Reading a Helical Target: Which Side Chains a Small Binder Needs

Our target is a DUF1836 domain-containing protein from an Anaerolineae bacterium, and the stretch used here may be one domain of a longer chain. DUF means domain of unknown function, so we work from the surface alone.

Target sequence: MTHYIHRNDLDEMVVEIIHLSTNSSHTMLNDIEIAQPILMQYLEYLADHSPVSDDPSVFSRSEYRYIYLISIVSMRLLIDSRHWPDEVSWDDINATIAASQPVANDIFANPADLSDIVQRLAENHPEPELLLFLSDACHQRLDDKPDEPPIRVKYRPTAFLIFYTILMSLLNNSTIEQPEVN

The binder is a 73-residue minibinder, and this is where it starts: MTNEEKIEKLDKYYDEIEEVVIKYNEKHNLGLSPGKLDFIASRLDLEVSVMFQDDPDLDGFSVEEMVEDYFKR

Folding the sequences together gives this model.
Amino acid sequence: MTHYIHRNDLDEMVVEIIHLSTNSSHTMLNDIEIAQPILMQYLEYLADHSPVSDDPSVFSRSEYRYIYLISIVSMRLLIDSRHWPDEVSWDDINATIAASQPVANDIFANPADLSDIVQRLAENHPEPELLLFLSDACHQRLDDKPDEPPIRVKYRPTAFLIFYTILMSLLNNSTIEQPEVN
Amino acid sequence: MTNEEKIEKLDKYYDEIEEVVIKYNEKHNLGLSPGKLDFIASRLDLEVSVMFQDDPDLDGFSVEEMVEDYFKR
Repeated sequence: MTHYIHRNDLDEMVVEIIHLSTNSSHTMLNDIEIAQPILMQYLEYLADHSPVSDDPSVFSRSEYRYIYLISIVSMRLLIDSRHWPDEVSWDDINATIAASQPVANDIFANPADLSDIVQRLAENHPEPELLLFLSDACHQRLDDKPDEPPIRVKYRPTAFLIFYTILMSLLNNSTIEQPEVN
Repeated sequence: MTNEEKIEKLDKYYDEIEEVVIKYNEKHNLGLSPGKLDFIASRLDLEVSVMFQDDPDLDGFSVEEMVEDYFKR
């Protein structure tokens, strides 16, 4: 039973999707849509809106395409590793946004320090390698484009907050194995 | 086919998907926002990427049919 997403799993999924690995695949998007229809609606909402307000989205078409890809990779692996978490509701997303306020305040106040902030966040997080992957995704294209930054520096905190909200919503709806088991 | 050739082919499918989605929105007067069009295009782009893993030639594949099927779901 695998409960901890490792960086190699993330890198392999990106390679499988982006670099067209020869591995056989099932209907990955179907599984996500069945498992988490409201999170997919949240991704649709984010095409037009900021993650924390009704303000318009700040992302370009290219940036949104990339955010969508990284979000799907993260969701797929997390759904598999956490054994199909309960369906996230809009109330769950709103609660996650509210609970994430300290993280949001920190990364928006110190956008140049995003990587350092995430590294500290990861030290006691249930998915530390996924957090570091999501931070890396904000800074460098993981999908094979040459030397083009994926997200403009100014908006990297906003992109990370999207990834973080999706991650924490899923974790909060998953069964967390407690130390009662050996 | 090299990885660079595969990537270039998929980028061309994305461009076609976006164009067809935009045209479908206009033709049927759906009134979708640019962001919703980007969401739909991003979703269908990933579906093509997954299909491409199974069949790199995508024989018989039509972006127009894919977009039409999406809107009829």

The site lies mostly on target helices. It has a greasy part, with I17, L29, M40, L43, Y64, Y68 and L69, and charged groups around it: R61 and R65 are positive, E33, E44 and D48 negative. Target loops add H19, L20, S21, H26, M28, D144 and K145.

The starting binder meets this surface with two helices. On helix 2, binder F39 packs against target L43, E44, Y64 and Y68, while binder L46 reaches I17, M28, L29, Y68 and I72. Around them, binder R43 pairs with target E33, and binder D45 with target R65. On helix 1, binder D11 pairs with target R65 and K145, and binder E18 with target R61. Everything here, structures and binding outcomes alike, is computed; nothing has been measured.

We begin with N3R/E18D/V50M. In the start, binder N3 only grazes target H19, E18 packs on and pairs with R61, and V50 makes slight contact with S25 and H26. The variant is predicted to bind far better, and it becomes the running best. R3 now forms a salt bridge with target D144, D18 keeps the one with R61, and M50 packs on H26. Binder D38, S42 and D45 also pick up polar links to R61, though D11 loses R65. New charge pairing and a larger greasy side chain plausibly help, but the three mutations arrive together, so we can't divide the credit.

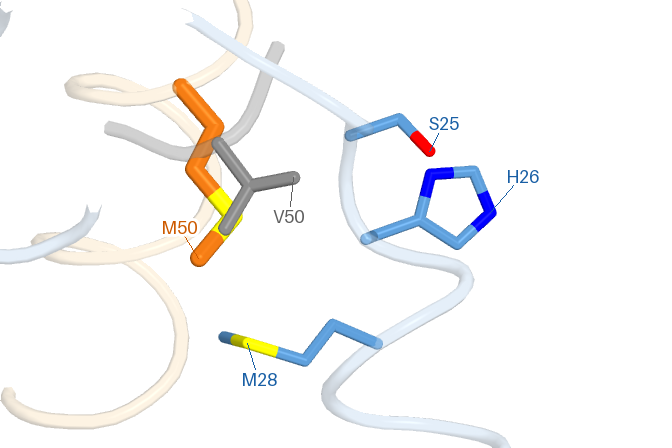
Close-up of V50M with target S25, H26 and M28; the old side chain is gray, the new one orange and the target's residues blue. Each close-up shows one of several predicted models, with close polar atoms joined by dashes; the text counts only contacts that most of the models share.

Next comes D38Q/F39N/D54K. Binder D38 packs on and pairs with target R61, F39 sits among M40, L43, E44, Y64 and Y68, and D54 has no lasting contact. This one is predicted to bind about as well as the running best, which stays in place. Q38 packs on R61 and Y64 without the salt bridge, N39 keeps E44 and hydrogen-bonds to Y64, and K54 only brushes T22 and N23. Perhaps the new polar contacts offset the lost greasy ones; the set doesn't say which mutation does what.

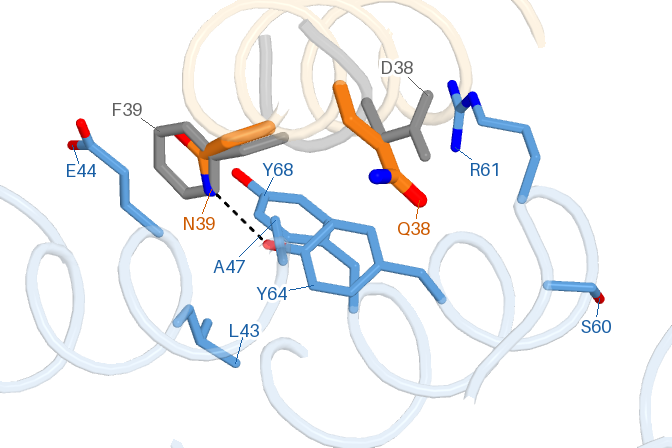
Close-up of F39N and D38Q with target L43, E44, A47, S60, R61, Y64 and Y68.

Now M50N, alone. In the running best, binder M50 packs on target H26. The variant is predicted to bind far worse, so it is not carried forward. N50 packs on S25 instead, and S42 and D45 lose their links to R61, even though D18 gains a salt bridge with R65. A likely reason is that a smaller, polar side chain gives up the greasy contact that methionine supplies.

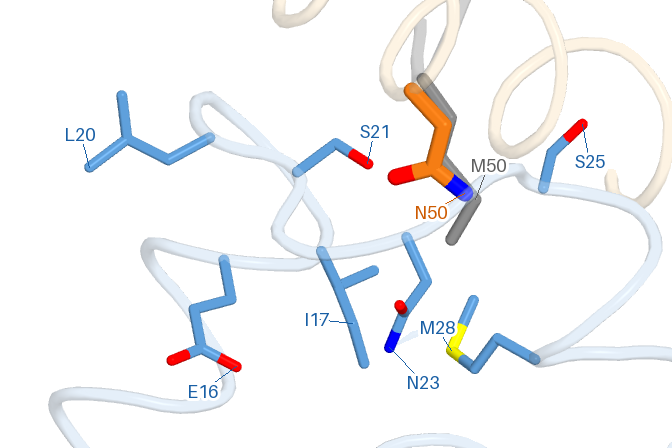
Close-up of M50N with target E16, I17, L20, S21, N23, S25 and M28.

G35Y is another single mutation. Binder G35, near the start of helix 2, has no side chain to offer, but its backbone hydrogen-bonds to target D48. With tyrosine there, binding is predicted to be far worse, and the running best stands. The model gives no trustworthy placement for the variant, so we can't read new contacts. Bulk is the natural suspect: a large ring now has to fit where there was only hydrogen.

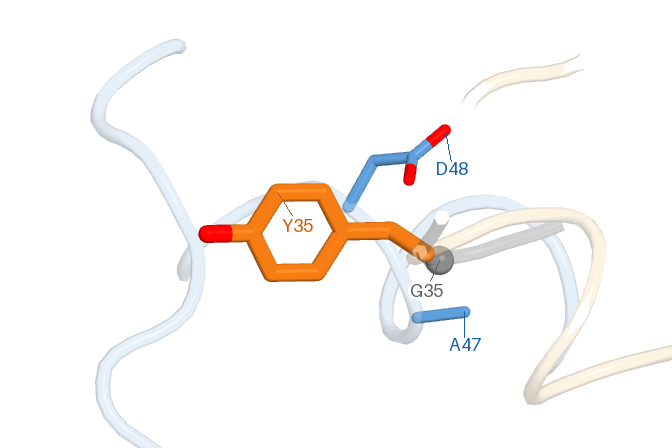
Close-up of G35Y with target A47 and D48.

The next variant is D38N/F39E/L46I. We know binder D38 from its salt bridge with target R61 and F39 from its greasy pocket; L46 packs on L29 and I72. Predicted binding drops far below the running best, which we keep. N38 still hydrogen-bonds to R61, but E39 now sits close to target E44, and I46 packs on Y68 rather than L29 and I72. Two negative charges side by side should repel, which may be part of the loss, though the other two mutations could share the blame.

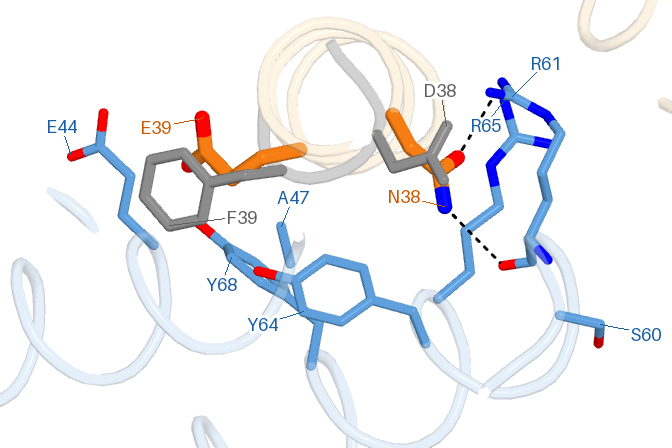
Close-up of F39E and D38N with target E44, A47, S60, R61, Y64, R65 and Y68.

R3M/D11E/D45E touches three charged positions. Binder R3 pairs with target D144, D11 with K145, and D45 with both R61 and R65. The prediction is far weaker binding, and the running best does not change. The modelled pose is too uncertain to show what the new side chains do. R3M removes a positive charge facing D144, while the other two mutations keep their charge and add length. Which of them hurts is unresolved.

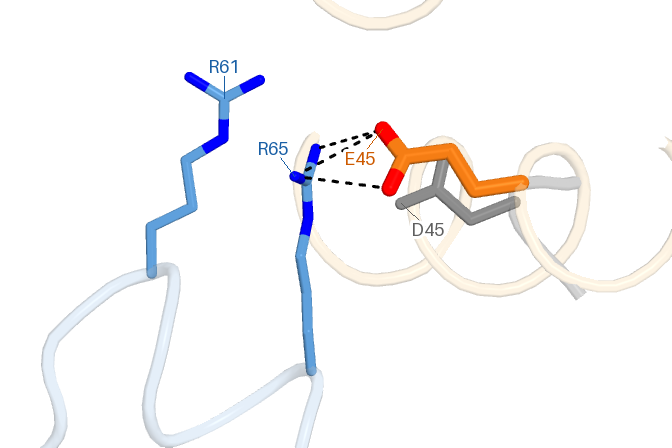
Close-up of D45E with target R61 and R65.

Then S49K. Binder S49, on helix 2, has only passing contact with target I17 and L20. This variant is predicted to bind better than the running best and takes its place. The K49 side chain hydrogen-bonds to the target backbone at E16, I17 and H19, and packs on I17, I18 and H19. S42 and D45 lose their links to R61, but D18 and D38 gain salt bridges with R65. The likely reason is reach: lysine is long, and its charged end suits backbone hydrogen bonding.

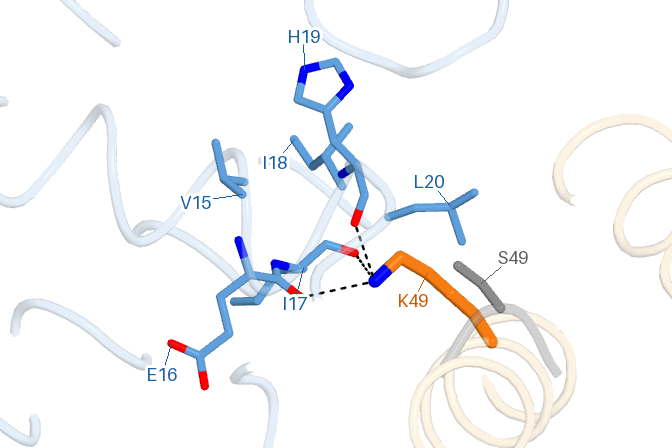
Close-up of S49K with target V15, E16, I17, I18, H19 and L20.

Two positions along is M51F. Binder M51 makes no lasting contact with the target. The mutation is predicted to make binding far worse, and we go back to the running best. F51 does gain packing on target H26. In exchange, K49 loses its hydrogen bond to the backbone of E16 and its packing on I17, and K6 loses L20. Perhaps the bulkier ring disturbs its neighbors, so that one new contact costs several old ones.

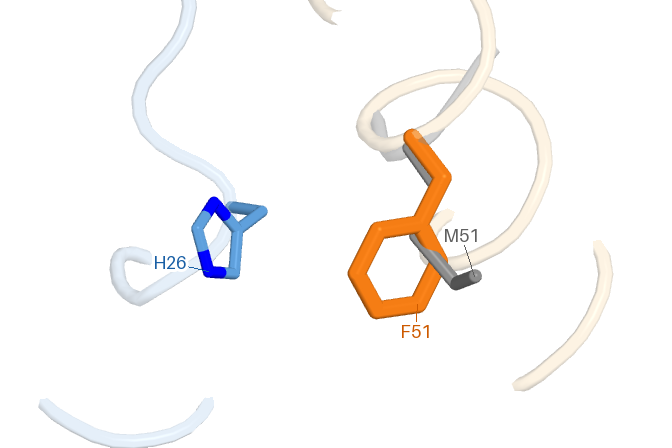
Close-up of M51F with target H26.

D38E is about as gentle as a mutation gets, with the same charge and slightly more length. Binder D38 packs on target R61 and Y64 and pairs with R61 and R65. The variant is nevertheless predicted to bind worse, and the running best holds. E38 makes the very same contacts, and F39 and M50 even add packing on M40 and H26. The contacts don't explain this result.

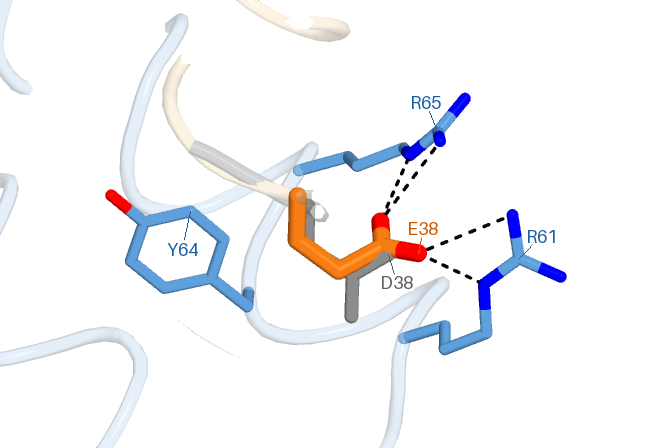
Close-up of D38E with target R61, Y64 and R65.

On helix 1 we try K6S. Binder K6 packs on target L20. Replacing it is predicted to improve binding, and this variant becomes the running best. S6 hardly meets L20, and K49 loses its packing on I17. D18 and D38 lose R65, while S42 and D45 regain their links to R61 and M50 packs on H26 again. With contacts both gained and lost, the cause is unclear; at least the lysine's packing on L20 seems dispensable.

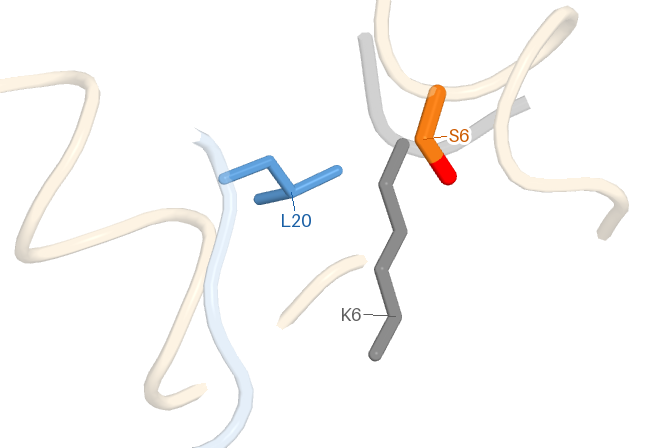
Close-up of K6S with target L20.

L10M/L46R/F52M changes three greasy positions. Binder L10 lightly touches target L20, L46 packs on I17, L29 and L69, and F52 packs on L20. Predicted binding is far worse, and the running best stays. No reliable pose comes with it. L46R is the sharpest change, putting a positive charge among greasy target residues, but this variant can't isolate its effect.

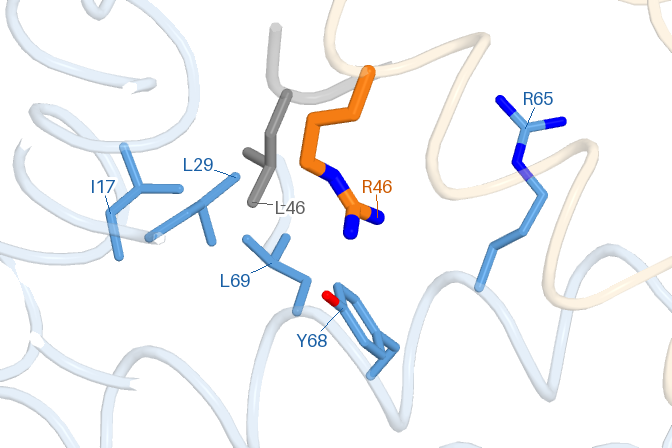
Close-up of L46R with target I17, L29, R65, Y68 and L69.

L10A takes one of those positions by itself. Binder L10 has just that light contact with target L20. The variant is predicted to bind far worse and is set aside. A10 still touches L20 lightly, and I7 gains packing on H19 and L20, but D38, S42 and D45 all lose their links to R61. Alanine is much smaller, and the lost bulk may matter beyond the direct contact, which is too slight to account for the drop.

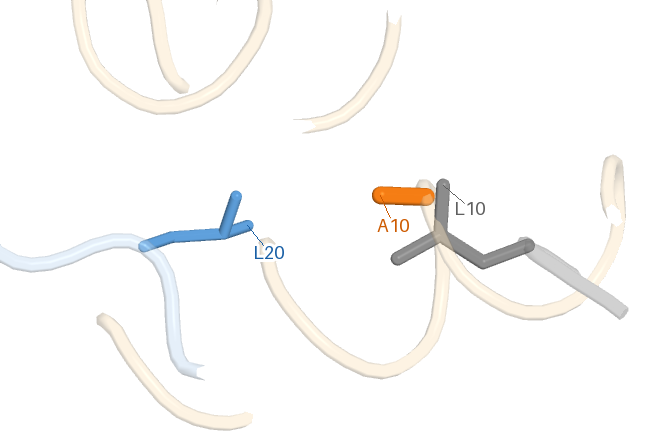
Close-up of L10A with target L20.

With D18Y, we swap a charge for a ring. Binder D18 forms a salt bridge with target R61. The tyrosine variant is predicted to bind worse than the running best, which remains our reference. Y18 packs on R61, and D11 gains a salt bridge with R65, but D38 loses its own salt bridge with R61, and R3 loses its hydrogen bond to the backbone of L20. Losing a negative charge beside a positive arginine is a reasonable explanation.

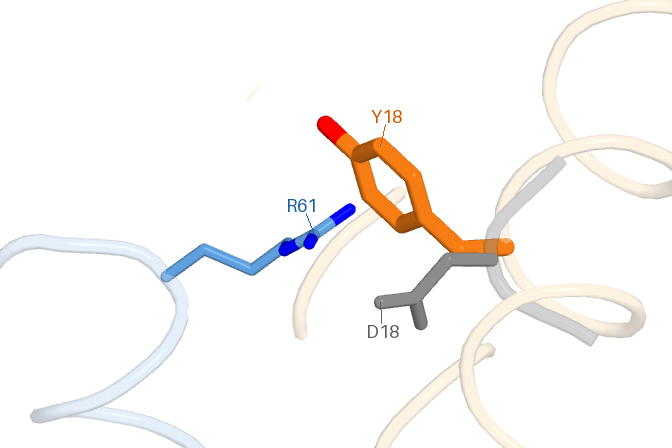
Close-up of D18Y with target R61.

L46D returns to the greasy center of helix 2, where binder L46 packs on target I17, L29 and L69. Made alone, the mutation is predicted to bind far worse, and the running best stays. The variant has no dependable pose of its own. Still, a charged aspartate is a poor match for those three greasy residues, and that probably underlies the drop.

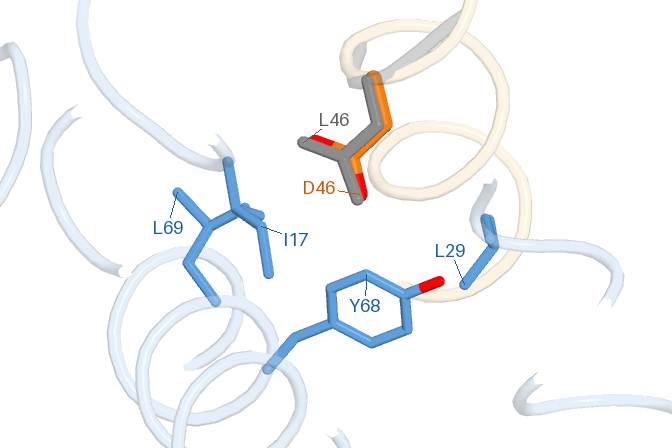
Close-up of L46D, laid onto the earlier design's pose, with target I17, L29, Y68 and L69.

Now S33T/F39K/R43L. Binder S33 hydrogen-bonds to target D48, F39 packs on M40, L43, E44, Y64 and Y68, and R43 packs on L29 and pairs with E33. The variant is predicted to bind far worse, and the running best is kept. Once more the model can't place it with confidence. R43L removes the charge that answers E33, and F39K puts a charge into a largely greasy pocket; either could contribute.

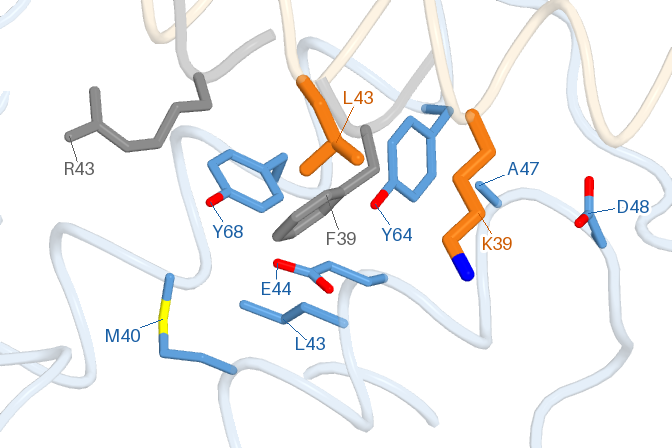
Close-up of F39K and R43L with target M40, L43, E44, A47, D48, Y64 and Y68.

That leaves the K6S variant as the overall best, carrying N3R, K6S, E18D, S49K and V50M, and predicted to bind far better than the start: MTREESIEKLDKYYDEIDEVVIKYNEKHNLGLSPGKLDFIASRLDLEVKMMFQDDPDLDGFSVEEMVEDYFKR

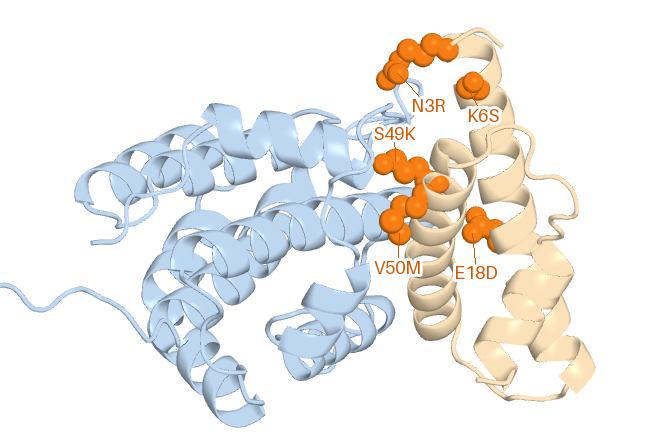
The whole final complex, target pale blue and binder pale orange, with the side chains that differ from the start as orange spheres.

So what does this target want from a binder? The predictions favor a greasy residue at binder position 46, facing target I17, L29 and L69; aspartate alone there is costly. They favor leucine over alanine at 10, and methionine over asparagine at 50, near H26. At 39, phenylalanine fills the pocket around L43, Y64 and Y68. Asparagine appears there in a variant that holds level, while glutamate and lysine appear only in losing sets, so avoiding charge there is a tentative lesson.

Around that core, the predictions favor acids facing R61 and R65. Aspartate does better than glutamate at 38 and better than tyrosine at 18, and D45 is best left alone, though its only test came in a group. R43 facing E33 and R3 near D144 fit the same charge logic, with the same caution. Lysine at 49 earns its place by reaching the target's backbone. Finally, keep 35 as glycine beside D48, and don't add a large ring at 51: a new contact is no guarantee of better predicted binding.